# Designing a minibinder against ribosomal protein L19

The target is protein L19 of the 50S ribosomal subunit, from candidate phyla bacteria, and the sequence used may represent one domain of it. The site is a surface of β-strands and adjoining loops, where charged and hydrophobic side chains lie close together.

Target sequence: MEEFTPGDKVKVSYKIKEEGKERTQPFEGILIAQKGAGISKTITVRKIGALGIGVERIFPLSSPNLEKIEVVKKGQARRAKLYHLRQGK

Starting binder, 87 residues: PRYYTVKVIDENGNYEFIRIEVDDKSPEEIIEIIIKQVVFILFGDDEDEDYDDFDVDKYKVKKVEINGEIYYKVKDYLFEILNLRYQ

Here is the predicted structure of the unmutated complex.
Amino acid sequence: MEEFTPGDKVKVSYKIKEEGKERTQPFEGILIAQKGAGISKTITVRKIGALGIGVERIFPLSSPNLEKIEVVKKGQARRAKLYHLRQGK
Amino acid sequence: PRYYTVKVIDENGNYEFIRIEVDDKSPEEIIEIIIKQVVFILFGDDEDEDYDDFDVDKYKVKKVEINGEIYYKVKDYLFEILNLRYQ
Repeated sequence: MEEFTPGDKVKVSYKIKEEGKERTQPFEGILIAQKGAGISKTITVRKIGALGIGVERIFPLSSPNLEKIEVVKKGQARRAKLYHLRQGK
Repeated sequence: PRYYTVKVIDENGNYEFIRIEVDDKSPEEIIEIIIKQVVFILFGDDEDEDYDDFDVDKYKVKKVEINGEIYYKVKDYLFEILNLRYQ
């Protein structure tokens, strides 16, 4: 069981299908939100992408494409949602 | 700057959402940026590819219209920009 909370830096391993082939793609960033319950639960992970553009991915935790989530660094957040990080702080 | 929400759908109907922050630009420039960012996120190799050198044209992204909604098809994926108004 992976233990993660908003504020943690996480690495999400996600399957991508490309012309019948599968590969695992990492997406590393700050977990900024967990939303929903049960089969509708999602997480939102934010990083600064190319050209300094803010990028957020919202992953359904029940997706068959989601392989694993690893905590890279524990954070100290006390809120369930960290949308203030969108401002580049 | 404004966030644009993109729904990305695989061939089996599984989906995720990608939000991309884009500064004020023309609609055509915004679409171009979003397409390149999404394709790079999905198919680029962050460890071996530079975004500036990433050739999105080799993926032959195709604009399709389904029931009055505009989608972009790339390989076995469809994506839709949910909060963009086309002119």

All structures and effects described here are computed predictions, and none has been confirmed by experiment.

In the starting design, the binder's second strand pairs with a target strand: binder Phe17, Arg19 and Glu21 form backbone hydrogen bonds with target Ile58, Glu56 and Gly54, respectively. A helix and several loops add contacts nearby. Each round alters the running best, initially this design, and is compared with it.

## Round 1: E16V

E16V is predicted to be very harmful and is dropped. Binder Glu16, on the pairing strand, lies against target Tyr14 and forms a salt bridge with target Arg57. The variant cannot be placed reliably on the target, plausibly because valine is short and offers arginine no polar partner.

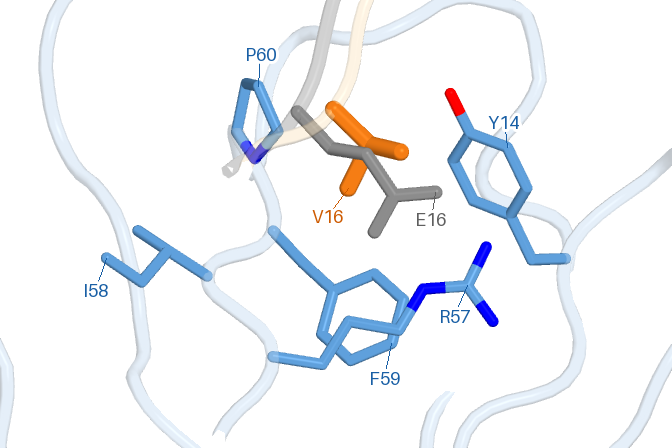
E16V beside target Tyr14 and Arg57, with the old side chain gray, the new one orange and target residues blue. The close-ups each come from a single predicted structure, whose polar contacts are dashed; the discussion ignores those that don't recur across predictions.

## Round 2: E16Y and L42E

This pair is predicted to be strongly harmful and is discarded. Binder Tyr16 hydrogen-bonds to target Arg57 but gives up the packing on target Tyr14. In the helix, Glu42 bridges to the same arginine, while Leu42's backbone bonds to target Arg23 and Gln25 vanish. Either substitution could be responsible.

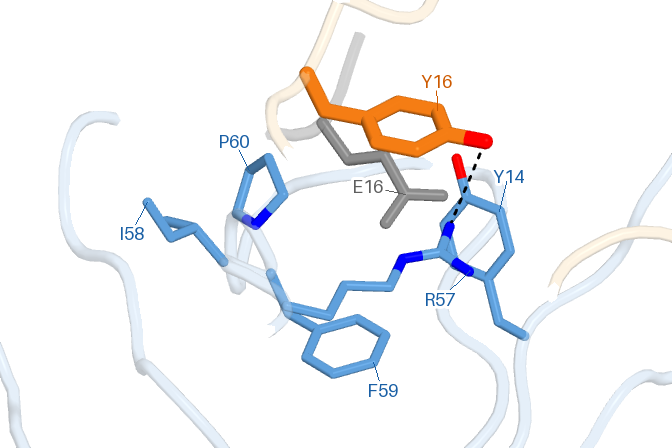
E16Y with target Tyr14, Arg57 and Phe59.

## Round 3: I18T and I33V

Together, I18T and I33V are predicted to be harmful, so neither is kept. Binder position 18 only grazes target Val55 through Arg57, and position 33, in the helix, only grazes target Ile53, both before and after. Binder Ile41 loses contact with target Val55, so these isoleucines may support the interface indirectly.

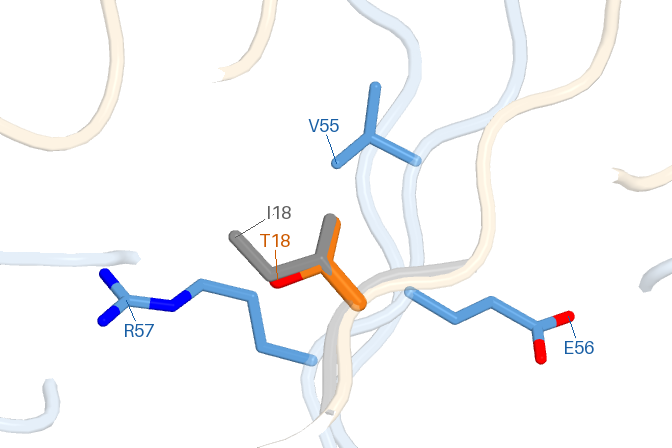
I18T near target Val55, Glu56 and Arg57.

## Round 4: F17Y

F17Y is predicted to be harmless, with no gain, and the running best stands. Binder Tyr17 retains phenylalanine's backbone pairing and packing with target Ile58, as expected when the ring is preserved. Binder Glu11 loses its salt bridge to target Lys17 at no evident cost.

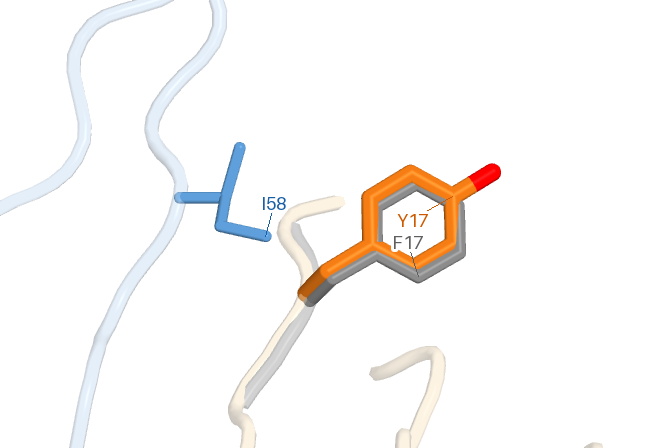
F17Y next to target Ile58.

## Round 5: E16K and L42F

The prediction for E16K with L42F is severely harmful, and both are rejected. No dependable complex emerges. Binder Lys16 would put a positive charge beside target Arg57, a likely liability, although the bulkier Phe42 in the helix may contribute.

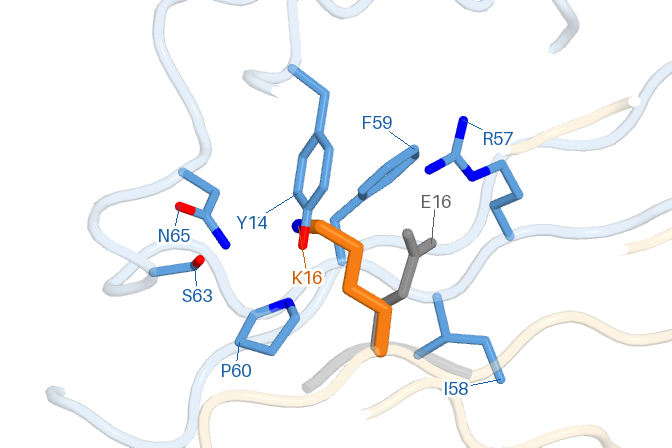
E16K overlaid on the earlier design's pose, near target Tyr14 and Arg57.

## Round 6: E16Q, I41L, G44K and Y77N

These four are predicted to be harmless overall, leaving the running best in place. Binder Gln16 still packs on target Tyr14 and hydrogen-bonds to target Arg57, suggesting that a negative charge is optional here. Binder Leu41 trades target Val55 for Phe27 while staying against Arg57. Binder Lys44 adds a backbone bond to target Arg23, and Asn77 preserves tyrosine's bond to the backbone of target Lys17.

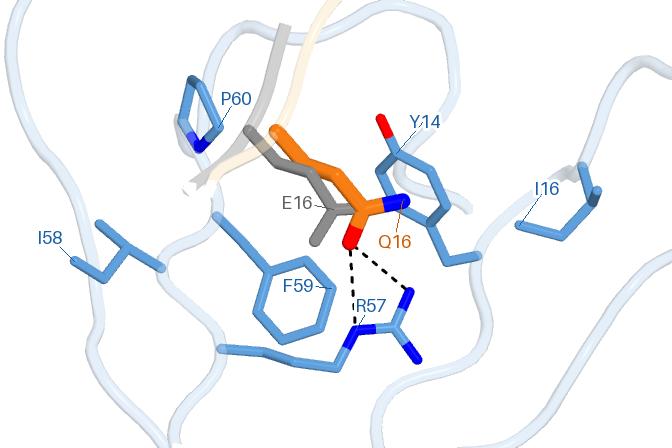
E16Q with target Tyr14, Ile16 and Arg57.

## Round 7: N14S and I41S

N14S with I41S is predicted to be very harmful and is not retained. Shortening binder Asn14 removes its contact with target Pro64. Binder Ser41 makes a backbone bond to target Arg57 but lacks isoleucine's packing on Val55 and Arg57, and neighboring binder Leu42 loses its backbone bonds. Reduced packing at either position could explain the decline.

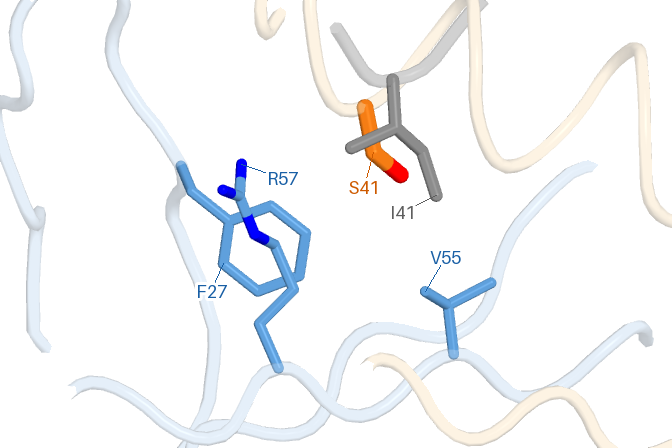
I41S facing target Phe27, Val55 and Arg57.

## Round 8: Y3D, I18V, E21L and D52V

This set is predicted to be highly harmful and is abandoned. Binder Tyr3 normally hydrogen-bonds to target Arg46, and binder Glu21 pairs with target Gly54, while Ile18 and Asp52 scarcely reach the target. The variant has no trustworthy placement, so the damage cannot be traced to one substitution.

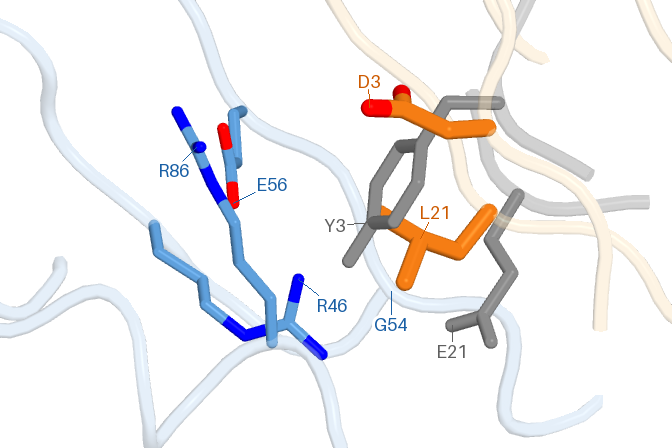
E21L and Y3D near target Arg46, Gly54, Glu56 and Arg86.

## Round 9: E11Q

On its own, E11Q is predicted to be harmless, though it earns no place in the running best. Binder Glu11, in a loop, packs against target Lys17 and forms a salt bridge with it, whereas glutamine makes no lasting contact. That bridge appears dispensable.

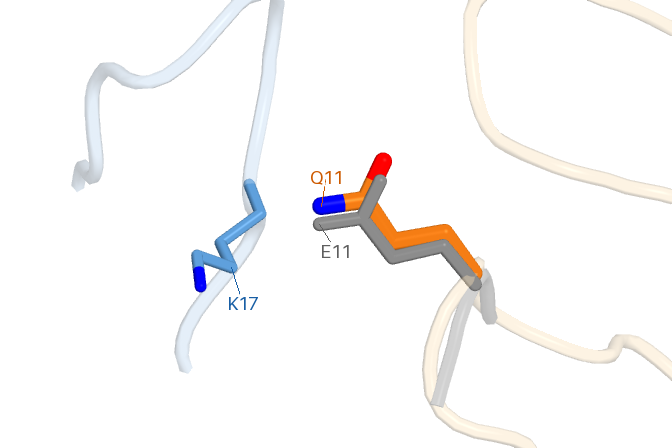
E11Q beside target Lys17.

## Round 10: E11Q, R19E, K75R and Y77H

This combination is predicted to be harmful and is set aside. Binder Glu19 keeps the strand pairing and gains a salt bridge to target Arg86, but faces target Glu56 with like charge where arginine attracted it. Binder Arg75 lacks lysine's bridges to target Glu18 and Glu19, and His77 bonds to target Glu18 instead of the Lys17 backbone. Since E11Q alone is tolerated, suspicion falls on the other three.

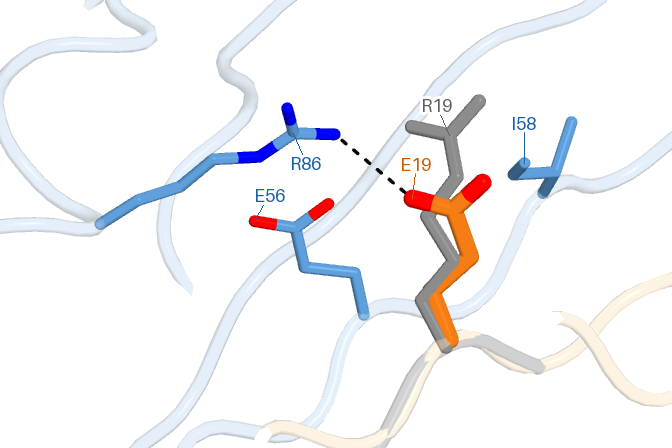
R19E with target Glu56, Ile58 and Arg86.

## Round 11: E47K

E47K is predicted to be helpful, and this variant becomes the running best. Neither side chain at this binder loop position contacts the target consistently. Elsewhere, binder Tyr3, Tyr15 and Ile20 gain packing on target Glu56, Pro60 and Val55, respectively. The benefit seems indirect, and the contacts do not reveal how it arises.

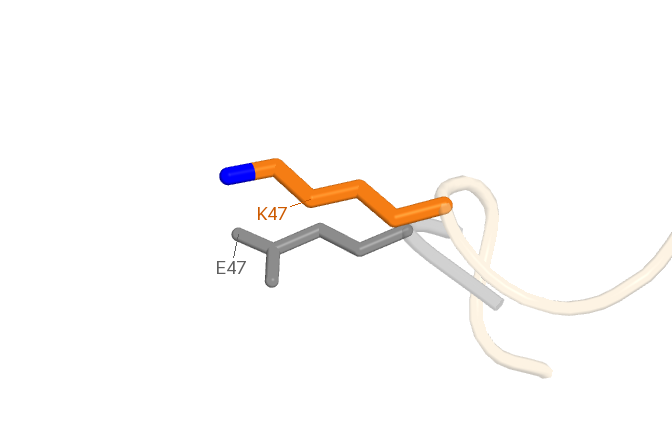
E47K, with no target residue close enough to be drawn.

## Round 12: D10I, I20E, D52K and D76N

Predicted to be very harmful, these four go no further. No reliable complex is obtained. Isoleucine cannot reproduce binder Asp10's side-chain hydrogen bonding, and Asp10 bonds to target Asn65. I20E puts a charge where the binder packed on hydrophobic target Val55. Both are plausible causes, while binder Asp52 and Asp76 had only glancing contacts.

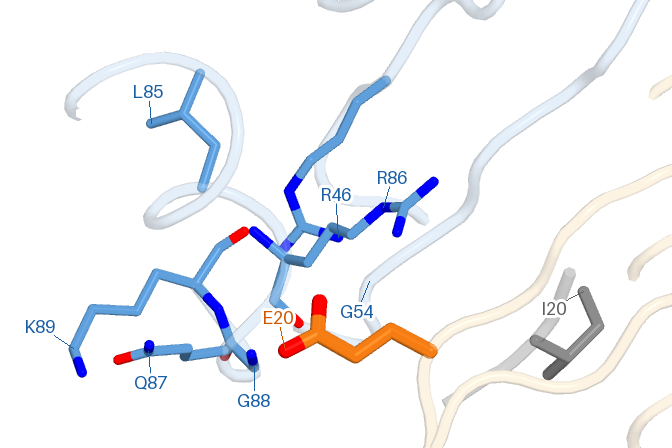
I20E overlaid on the earlier design's pose, with target Arg46, Gly54 and Arg86 among the residues shown.

## Round 13: N12E, E16Q, F17Y and K63R

This group is predicted to be helpful, and all four join E47K in the running best. Binder Glu12 forms a salt bridge with target Lys17 where asparagine had no regular partner. Binder Gln16 and Tyr17 behave as in rounds 6 and 4, and Arg63 stays out of contact. Binder Asp46 shifts from target Lys47 to Arg23, and binder Asp45 takes over the bridge to target Lys47. The new bridges may help, but no substitution can be singled out.

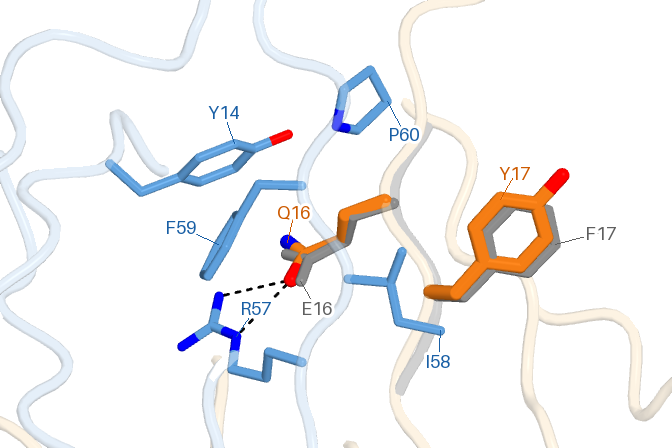
E16Q and F17Y with target Tyr14, Arg57 and Ile58.

## Round 14: K36F

K36F alone is predicted to be strongly harmful and is dropped. In the binder helix, Lys36 has no stable target contact, whereas Phe36 packs on target Ala50. However, binder Ile18 loses its packing on target Arg57, Glu21 a bond to the target Gly54 backbone, and Asp45 its bridge to target Lys47. The ring may gain its contact by unsettling others.

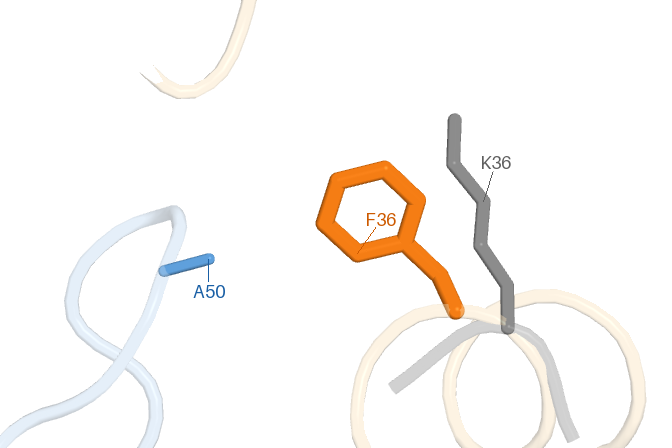
K36F next to target Ala50.

## Round 15: Y3L and D45E

The prediction for Y3L with D45E is helpful, and both enter the running best. Binder Leu3 largely gives up tyrosine's contacts with target Arg46, Glu56 and Arg86, while the longer Glu45 keeps the bridge to target Lys47. Binder Glu21 now bridges to target Arg46, perhaps using the vacated space, and binder Leu42 and Tyr77 gain packing on target Ile16. The credit belongs to the pair.

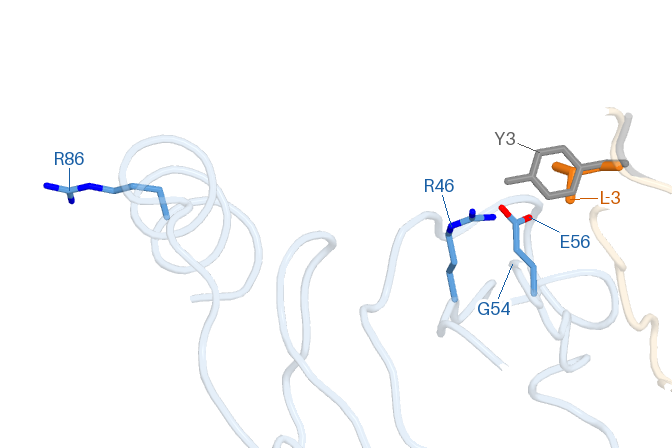
Y3L near target Arg46, Glu56 and Arg86.

## Round 16: E12D, I41T, Y51D and K75Y

These substitutions are predicted to be very harmful and are rejected. The shorter binder Asp12 misses target Lys17, and Asp51 loses tyrosine's packing on target Ala50 and Leu51. Binder Thr41 touches target Phe27 and Arg57, as leucine did, but offers less hydrophobic surface. Binder Tyr75 replaces salt bridges to target Glu18 and Glu19 with hydrogen bonds. Several losses may add up.

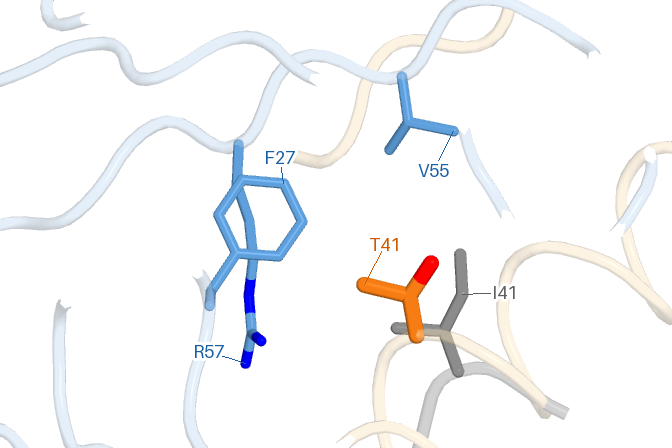
I41T facing target Phe27, Val55 and Arg57.

## The overall best design

The round 15 design is the overall best, with a confidently modelled interface predicted to be far better than the starting one. It carries Y3L, N12E, E16Q, F17Y, D45E, E47K and K63R.

Final sequence: PRLYTVKVIDEEGNYQYIRIEVDDKSPEEIIEIIIKQVVFILFGEDKDEDYDDFDVDKYKVKRVEINGEIYYKVKDYLFEILNLRYQ

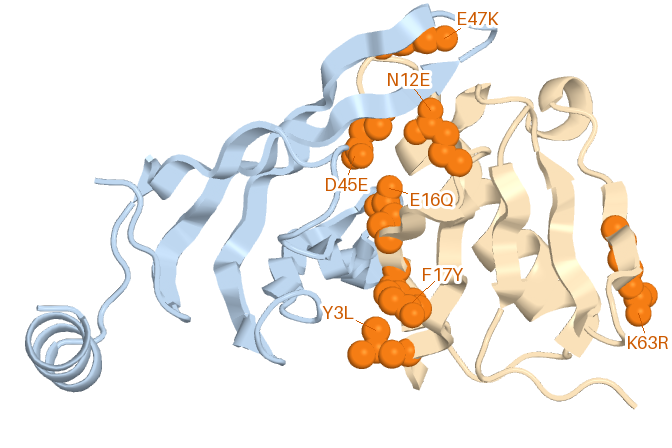
The final complex, with the target pale blue, the binder pale orange and side chains that differ from the start as orange spheres.

## What this target wants

The predictions favor a binder strand paired with target Gly54, Glu56 and Ile58. Along it, they favor glutamate or glutamine at binder position 16, reaching both target Tyr14 and Arg57, and an aromatic ring at 17 against target Ile58. The best design also keeps Arg19 opposite target Glu56, Ile20 on target Val55 and Glu21 beside target Arg46.

Beyond the strand, the favored pattern is isoleucine or leucine at binder position 41, with Tyr51 covering target Ala50 and Leu51. Acidic binder residues at 12, 45 and 46 meet target Lys17, Lys47 and Arg23, respectively, while binder Lys75 meets target Glu18 and Glu19. Much of this evidence comes from grouped substitutions, but lysine at binder position 47 is predicted to help by itself.

The predictions argue most directly against valine at binder position 16 and phenylalanine at 36. With less certainty, they disfavor lysine or tyrosine at 16, acidic residues at 19 or 20, and small polar residues at 41.